# Side-chain replacements in a minibinder against a nuclear transport factor 2 family protein

Target, from Rhodospirillales bacterium: MQPNSSESAGDRYLAVLENLTANTLDRLDLVTASDVHFRDPFNDVRGRAAVRRVFERMFDDVADLRFRVVHAACSSDQGLALWHFSGRLRHVRNAPIEIDGVAHLCFNSDGAVTSHTDYWDPSGPVYAKVPILGSLVRLAKRRLAVTAER

Starting binder: SARVYRLRSRAEERAFRRAADLLRRSDSGRVSSDRLLAFLREFRSEGINPEAVDEAERLVERHRKSNGDPFWSATQLVFILLFLLSKNDDSS

Computed backbone of the complex, before any changes:
Amino acid sequence: MQPNSSESAGDRYLAVLENLTANTLDRLDLVTASDVHFRDPFNDVRGRAAVRRVFERMFDDVADLRFRVVHAACSSDQGLALWHFSGRLRHVRNAPIEIDGVAHLCFNSDGAVTSHTDYWDPSGPVYAKVPILGSLVRLAKRRLAVTAER
Amino acid sequence: SARVYRLRSRAEERAFRRAADLLRRSDSGRVSSDRLLAFLREFRSEGINPEAVDEAERLVERHRKSNGDPFWSATQLVFILLFLLSKNDDSS
Repeated sequence: MQPNSSESAGDRYLAVLENLTANTLDRLDLVTASDVHFRDPFNDVRGRAAVRRVFERMFDDVADLRFRVVHAACSSDQGLALWHFSGRLRHVRNAPIEIDGVAHLCFNSDGAVTSHTDYWDPSGPVYAKVPILGSLVRLAKRRLAVTAER
Repeated sequence: SARVYRLRSRAEERAFRRAADLLRRSDSGRVSSDRLLAFLREFRSEGINPEAVDEAERLVERHRKSNGDPFWSATQLVFILLFLLSKNDDSS
């Protein structure tokens, strides 16, 4: 069955990510190009197998992993998504972590992701910027209320 | 529960691409105030939400003054972009 034309490539990919578990990583193949490029602060890999291994390690390292897309803007060939990630670091006595970040996505004409770059700060000196971020979030939410109601 | 804003015009697509390019060139997702202000000037040239551009510029200048011109995160850039893309409450 063909995907619904009203569902964008961004919607499909982000839904896969939000529902991903350690046992369903093969579903990434349904939404990525064979030569997909994935980057984040620790990784720079190409190809579905390498990307799957990155996600495998993530689920191995983080207990109770939850990933949620907060807001996104997408065109036919690119997306920017704000996401929230939480869990507990197994190797650091299950210390809780929470991370806000951005995914920059590129899509090919088939709607498959060719590039996924995650931007987030692993160092943790985020505290000084929280008040400004809160102001921006409130302004953005007011401006996007018509889309967020759905 | 994600909300995906779909770009509605060529002007919005060009503005979005400029934000994506800014992130790509940032090396680690950190952007200087000067580069962010330059992005806002480019966004203004598209004619989209000039009042939102003015408000974003004020936020950037306030941030610069209170923090000694620190870097902006990718999250902050994307929230600014989403704010710039939103409809004005006084829309016709």

All structures and binding effects here were computed, and none was tested by experiment.

1. The binder bearing F71H and F79L was predicted to perform like its parent, the starting design, which was kept. The pose shifted, and binder position 71 lost its backbone hydrogen bond to target Lys129. In helix 4, Phe79 had touched target Leu82, Leu133, Leu136 and Val137, while leucine reached only Leu82. The lost contacts were apparently dispensable.

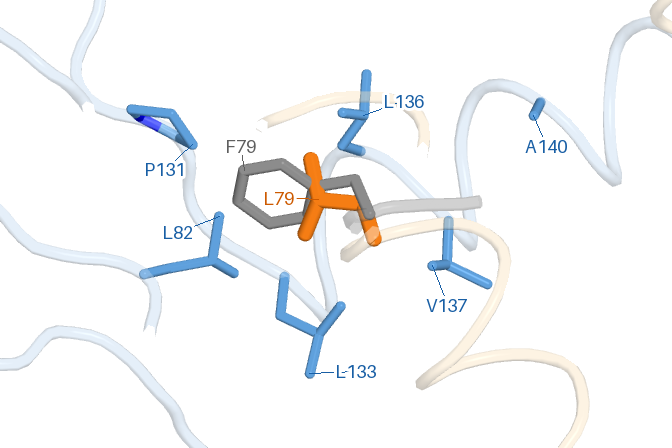
F79L near target Leu82, Leu133, Leu136 and Val137, with the old side chain gray, the new one orange and target residues blue. Dashes in these pictures mark polar contacts in a single prediction; the description keeps to bonds found in a majority of the models.

2. Variant L7M/T75V gave a predicted affinity gain and became the parent. In a shifted pose, binder Met7 still lay against target Cys74 and Ser75 but lacked leucine's backbone hydrogen bond. Binder Val75 added target Asp100 and Gly101 to threonine's contact with Leu82. Exchanging a hydroxyl for a methyl may suit this strand surface, though neither replacement was tested alone.

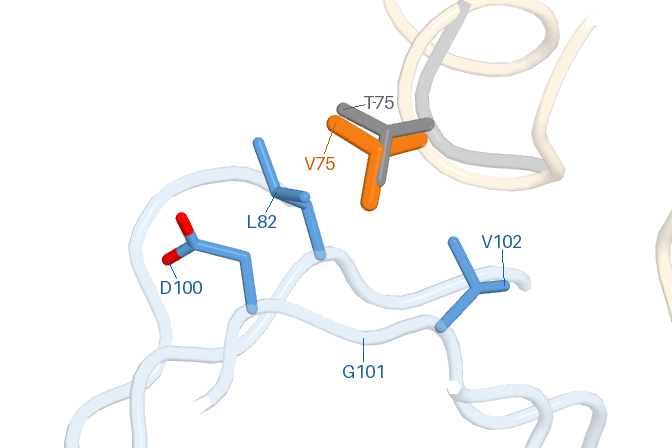
T75V with target Leu82, Asp100, Gly101 and Val102, the old binder overlaid on the new pose.

3. R6H and L23I together made the binder more potent in the model, and both were carried forward. Binder loop position 6 traded a salt bridge with target Asp11 for a hydrogen bond. In helix 1, Ile23 kept leucine's contact with target Tyr119 and added Leu80, suggesting a better hydrophobic fit. The pose also moved, bringing binder Leu59 against target Ile132 and Leu136.

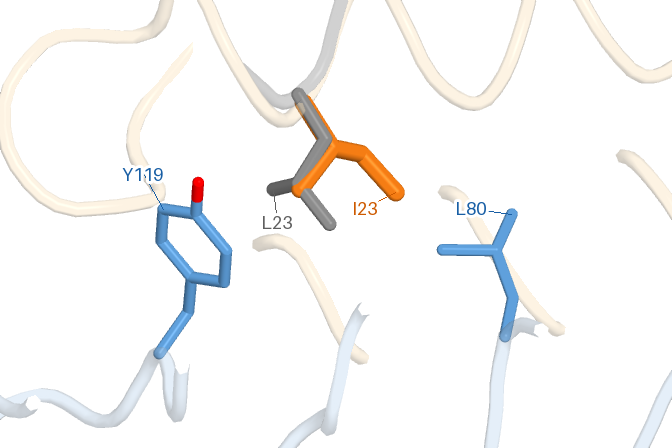
L23I with target Leu80 and Tyr119, the old binder overlaid on the new pose.

4. After I23D, L59Y and R62I, predicted affinity was far lower, and the parent stayed. No reliable pose emerged. In the parent, binder Ile23 and Leu59 had met largely nonpolar target side chains, while Arg62 had no steady contact. Burying aspartate's charge beside target Leu80 would plausibly be costly, but the bulkier Tyr59 could also have interfered.

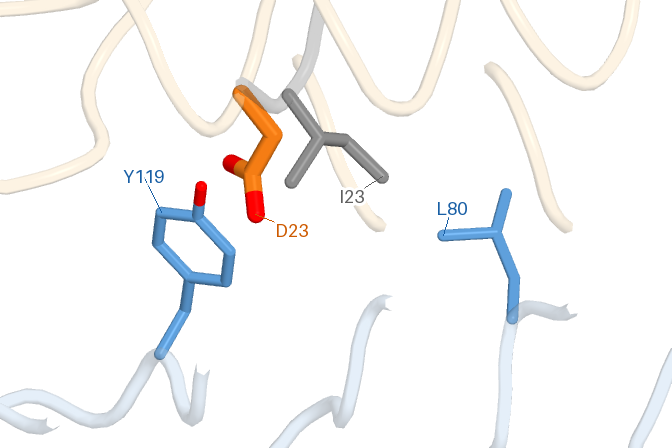
I23D with target Leu80 and Tyr119, the variant overlaid on the parent's pose.

5. For Y5S with F79T, the binding prediction was a loss relative to the parent, so both were dropped. Binder Ser5 kept the backbone hydrogen bonds to target Ala72 and Cys74 and gained a hydrogen bond to His71, but lost tyrosine's packing on Ala73 and Leu144. Binder Thr79 touched target Leu136 and Val137, giving up His71 and Leu82. Losing either ring's contacts may have mattered.

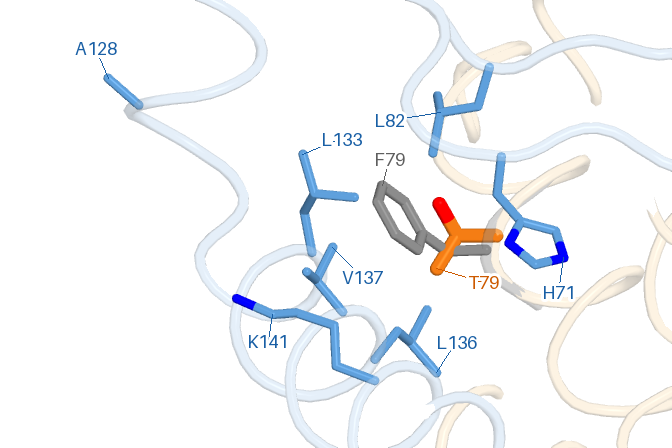
F79T near target His71, Leu82, Leu136 and Val137.

6. The binder bearing S1A, R17D, S73L and L82M underperformed the parent in prediction and was discarded. Binder Arg17 had formed a salt bridge with target Asp77. Aspartate hydrogen-bonded to target Ser75 and Gln78 but put two negative charges close together, a likely penalty. The pose shifted, and binder Met82 lost leucine's contacts with target His71 and Leu144. Binder positions 1 and 73 made no steady contact before or after.

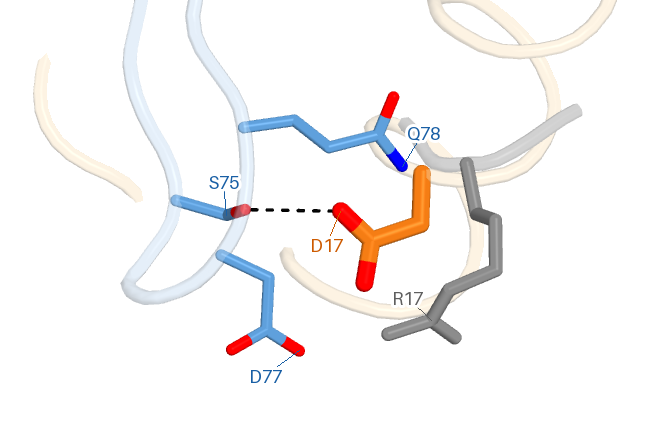
R17D with target Ser75, Asp77 and Gln78.

7. Variant V4I/A20V/P50E brought a predicted gain and replaced the parent. Binder Ile4 met target Asp11, Ala72 and Cys74 as valine had, and position 50 stayed off the interface. Where binder Ala20 had only grazed the target, valine rested on Leu80 and His104, and nearby binder Arg24 also reached His104. Filling this gap may have outweighed losses elsewhere, including binder His6's hydrogen bond.

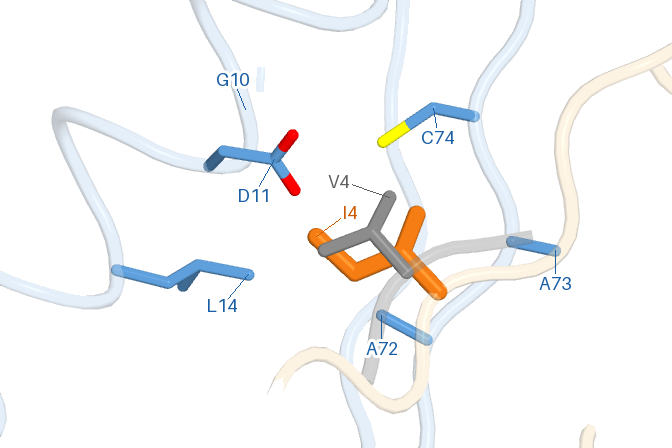
V4I among target Asp11, Leu14, Ala72 and Cys74.

8. F71Y, V78I and L82F left predicted potency about the same and were not adopted. In helix 4, Ile78 added target Ala81 and Leu82 to valine's contacts with Leu80 and Val102. Binder Phe82 spread beyond target His71 onto Ala72, Ala73 and Leu82, while binder position 71 stayed out of contact. Larger side chains fitted here without evident benefit.

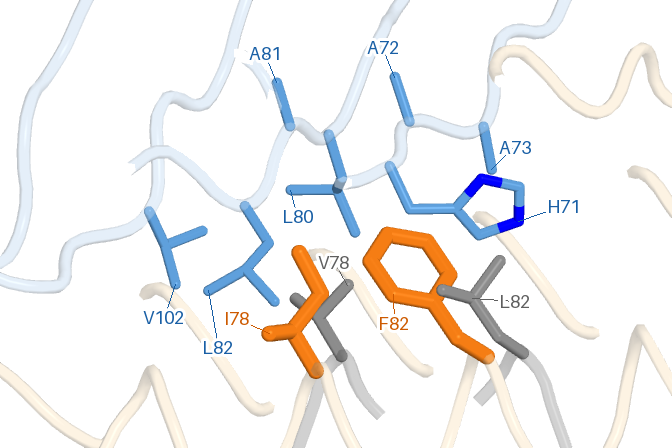
L82F and V78I with target His71, Ala73, Leu80, Leu82 and Val102.

9. After F16Y and L59I, modeled affinity fell sharply, and the parent was retained. The variant could not be placed with confidence. Binder Phe16, in helix 1, had nestled against target Ala73, Ser75, Gln78, Gly79 and Leu80, whereas Leu59 had only brushed the target. Such a snug site may offer neither room nor a partner for tyrosine's hydroxyl.

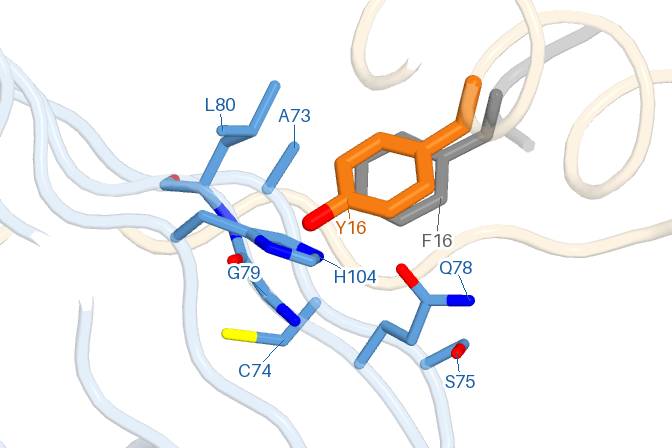
F16Y near target Ala73, Ser75, Gln78, Gly79 and Leu80.

10. Binding of the H6A/S26Y variant was computed to be much weaker than the parent's, and it was set aside. Its pose was uncertain. Binder His6 had leaned on target Glu7, and binder Ser26 had skimmed target Tyr119. These modest contacts did not explain so large a loss.

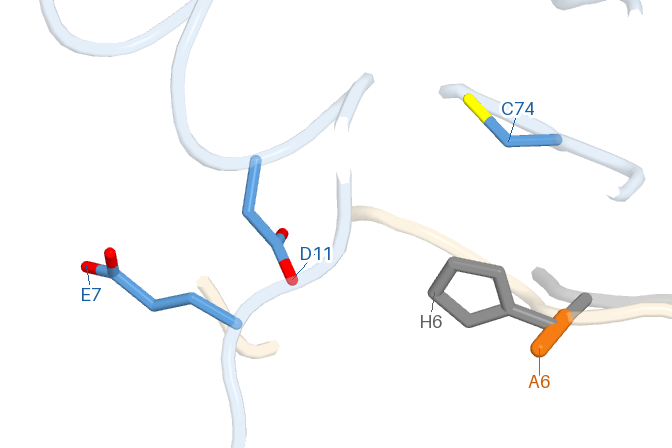
H6A near target Glu7, Asp11 and Cys74.

11. The binder bearing F16Y, R30M and S86E fell far short of the parent in prediction and was dropped. Again there was no dependable pose. Binder Arg30 had lightly touched target Asp121, and binder Ser86 had rested on target Arg143. A second collapse with different companions strengthened the suspicion against Tyr16 without isolating it.

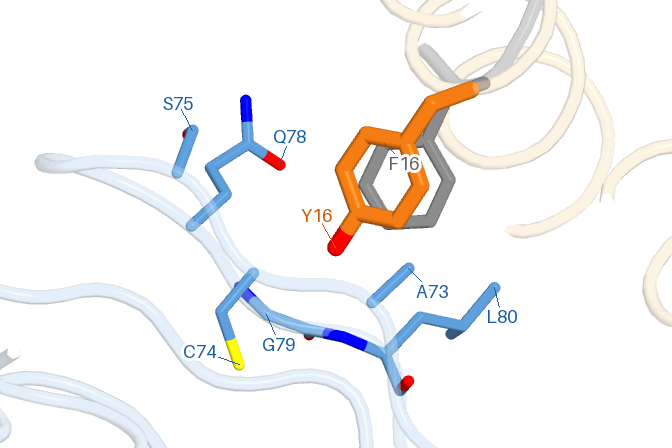
F16Y near target Ala73, Cys74, Ser75, Gln78, Gly79 and Leu80.

12. Variant A2V/I23F showed a large predicted affinity loss, leaving the parent in place. Binder Val2 gained a contact with target Val69, but neighboring Arg3 lost its backbone hydrogen bond to target Ala72. Binder Phe23 kept target Leu80 and exchanged Tyr119 for Val102. Together with I23D, this suggested that position 23 needed an aliphatic shape as well as nonpolar character.

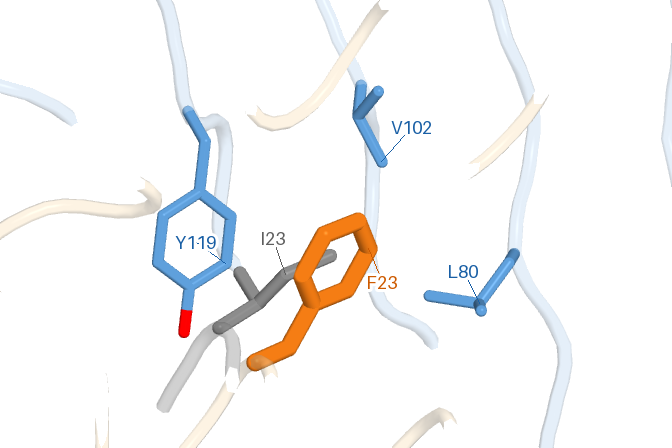
I23F with target Leu80, Val102 and Tyr119.

13. R3Q, R64K, F79K and L82I raised predicted potency, and this variant became the parent. In a shifted pose, binder Gln3 only grazed target Ala72, to which arginine's backbone had been bonded, and position 64 remained out of contact. Binder Lys79 kept target Leu82 but released Leu133 and Leu136, while binder Ile82 held target His71 as leucine had. The contacts did not explain the gain, though they again showed that position 79 could do without a ring.

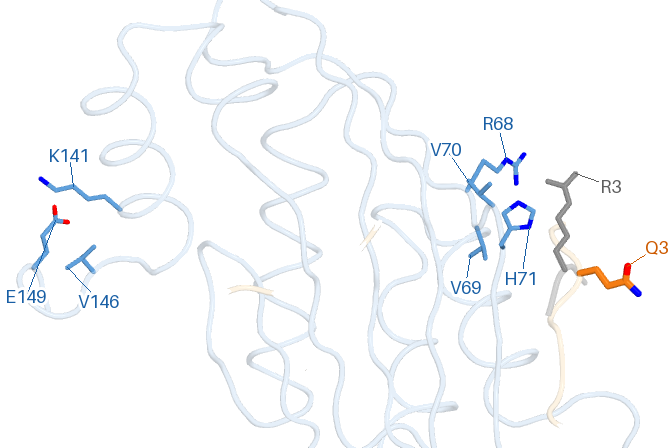
R3Q near target Arg68, Val69, Val70 and His71.

14. After S28Q and V31I, expected affinity was essentially unchanged, and the parent was kept. Both lay in a binder loop, where Gln28 brushed target Tyr119 as serine had and position 31 still made no steady contact. Such peripheral side chains probably contributed little.

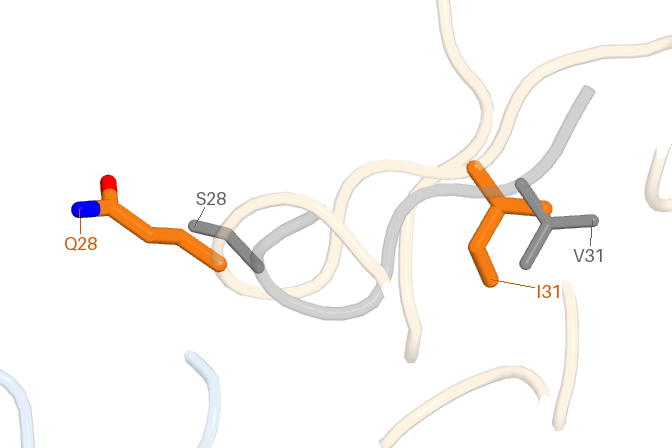
S28Q and V31I, with no target residue close enough to be drawn.

15. For F16V with S28I, the binding prediction was a large loss against the parent, and neither was kept. Binder Val16 retained only target Gln78 and Leu80 from phenylalanine's broad footprint, and binder Val20 and Ile23 both came off Leu80. Binder Ile28 moved from target Tyr119 to Leu144. Valine was probably too small to seat helix 1, although Ile28 may have contributed.

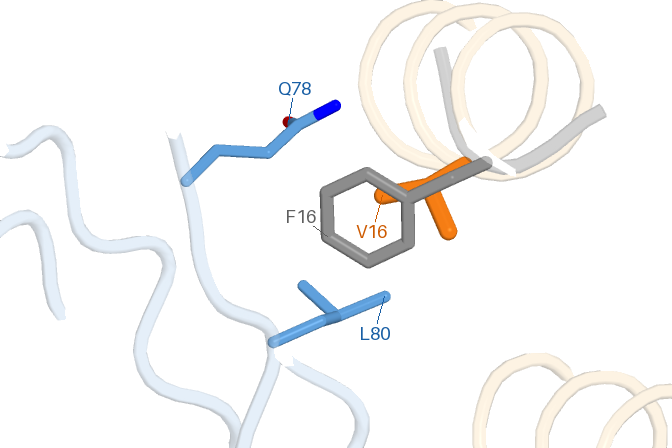
F16V with target Gln78 and Leu80, the old binder overlaid on the new pose.

The best design was variant 13, which had a confidently modeled interface and was predicted to bind far better than the starting binder.

Final binder: SAQIYHMRSRAEERAFRRAVDLIRRSDSGRVSSDRLLAFLREFRSEGINEEAVDEAERLVERHKKSNGDPFWSAVQLVKILIFLLSKNDDSS

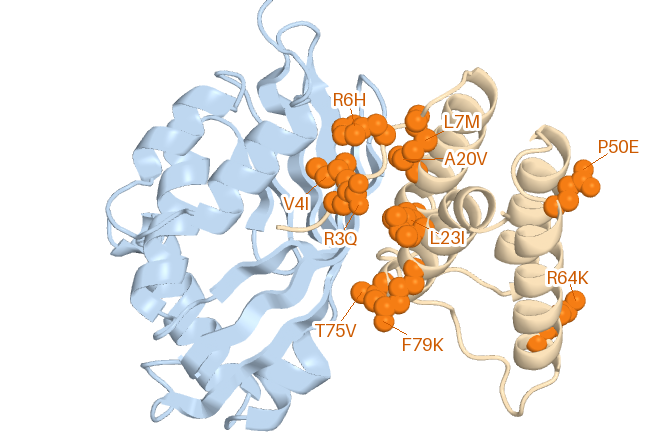
The final complex, with the target pale blue, the binder pale orange and side chains that differ from the start as orange spheres.

For this target, the predictions favored nonpolar coverage of the strands around its Leu80. On binder helix 1, that meant phenylalanine at 16 and compact branched side chains at 20 and 23, with Arg17 pairing with target Asp77. On helix 4, they favored small nonpolar residues at 74, 75 and 78 over target Leu82, Val102 and Tyr119, and a hydrophobic residue at 82 against target His71. Binder position 79 tolerated leucine or lysine. In the binder's N-terminal loop, the best design used Tyr5 and Met7 for backbone hydrogen bonds to the target's Ala72–Cys74 strand, with Ile4 and His6 beside target Asp11.

Because replacements were always combined, the cautions are inferences. The predictions disfavored tyrosine or valine at binder position 16, aspartate or phenylalanine at 23, a negative charge at 17, and possibly small side chains at 5 and 6.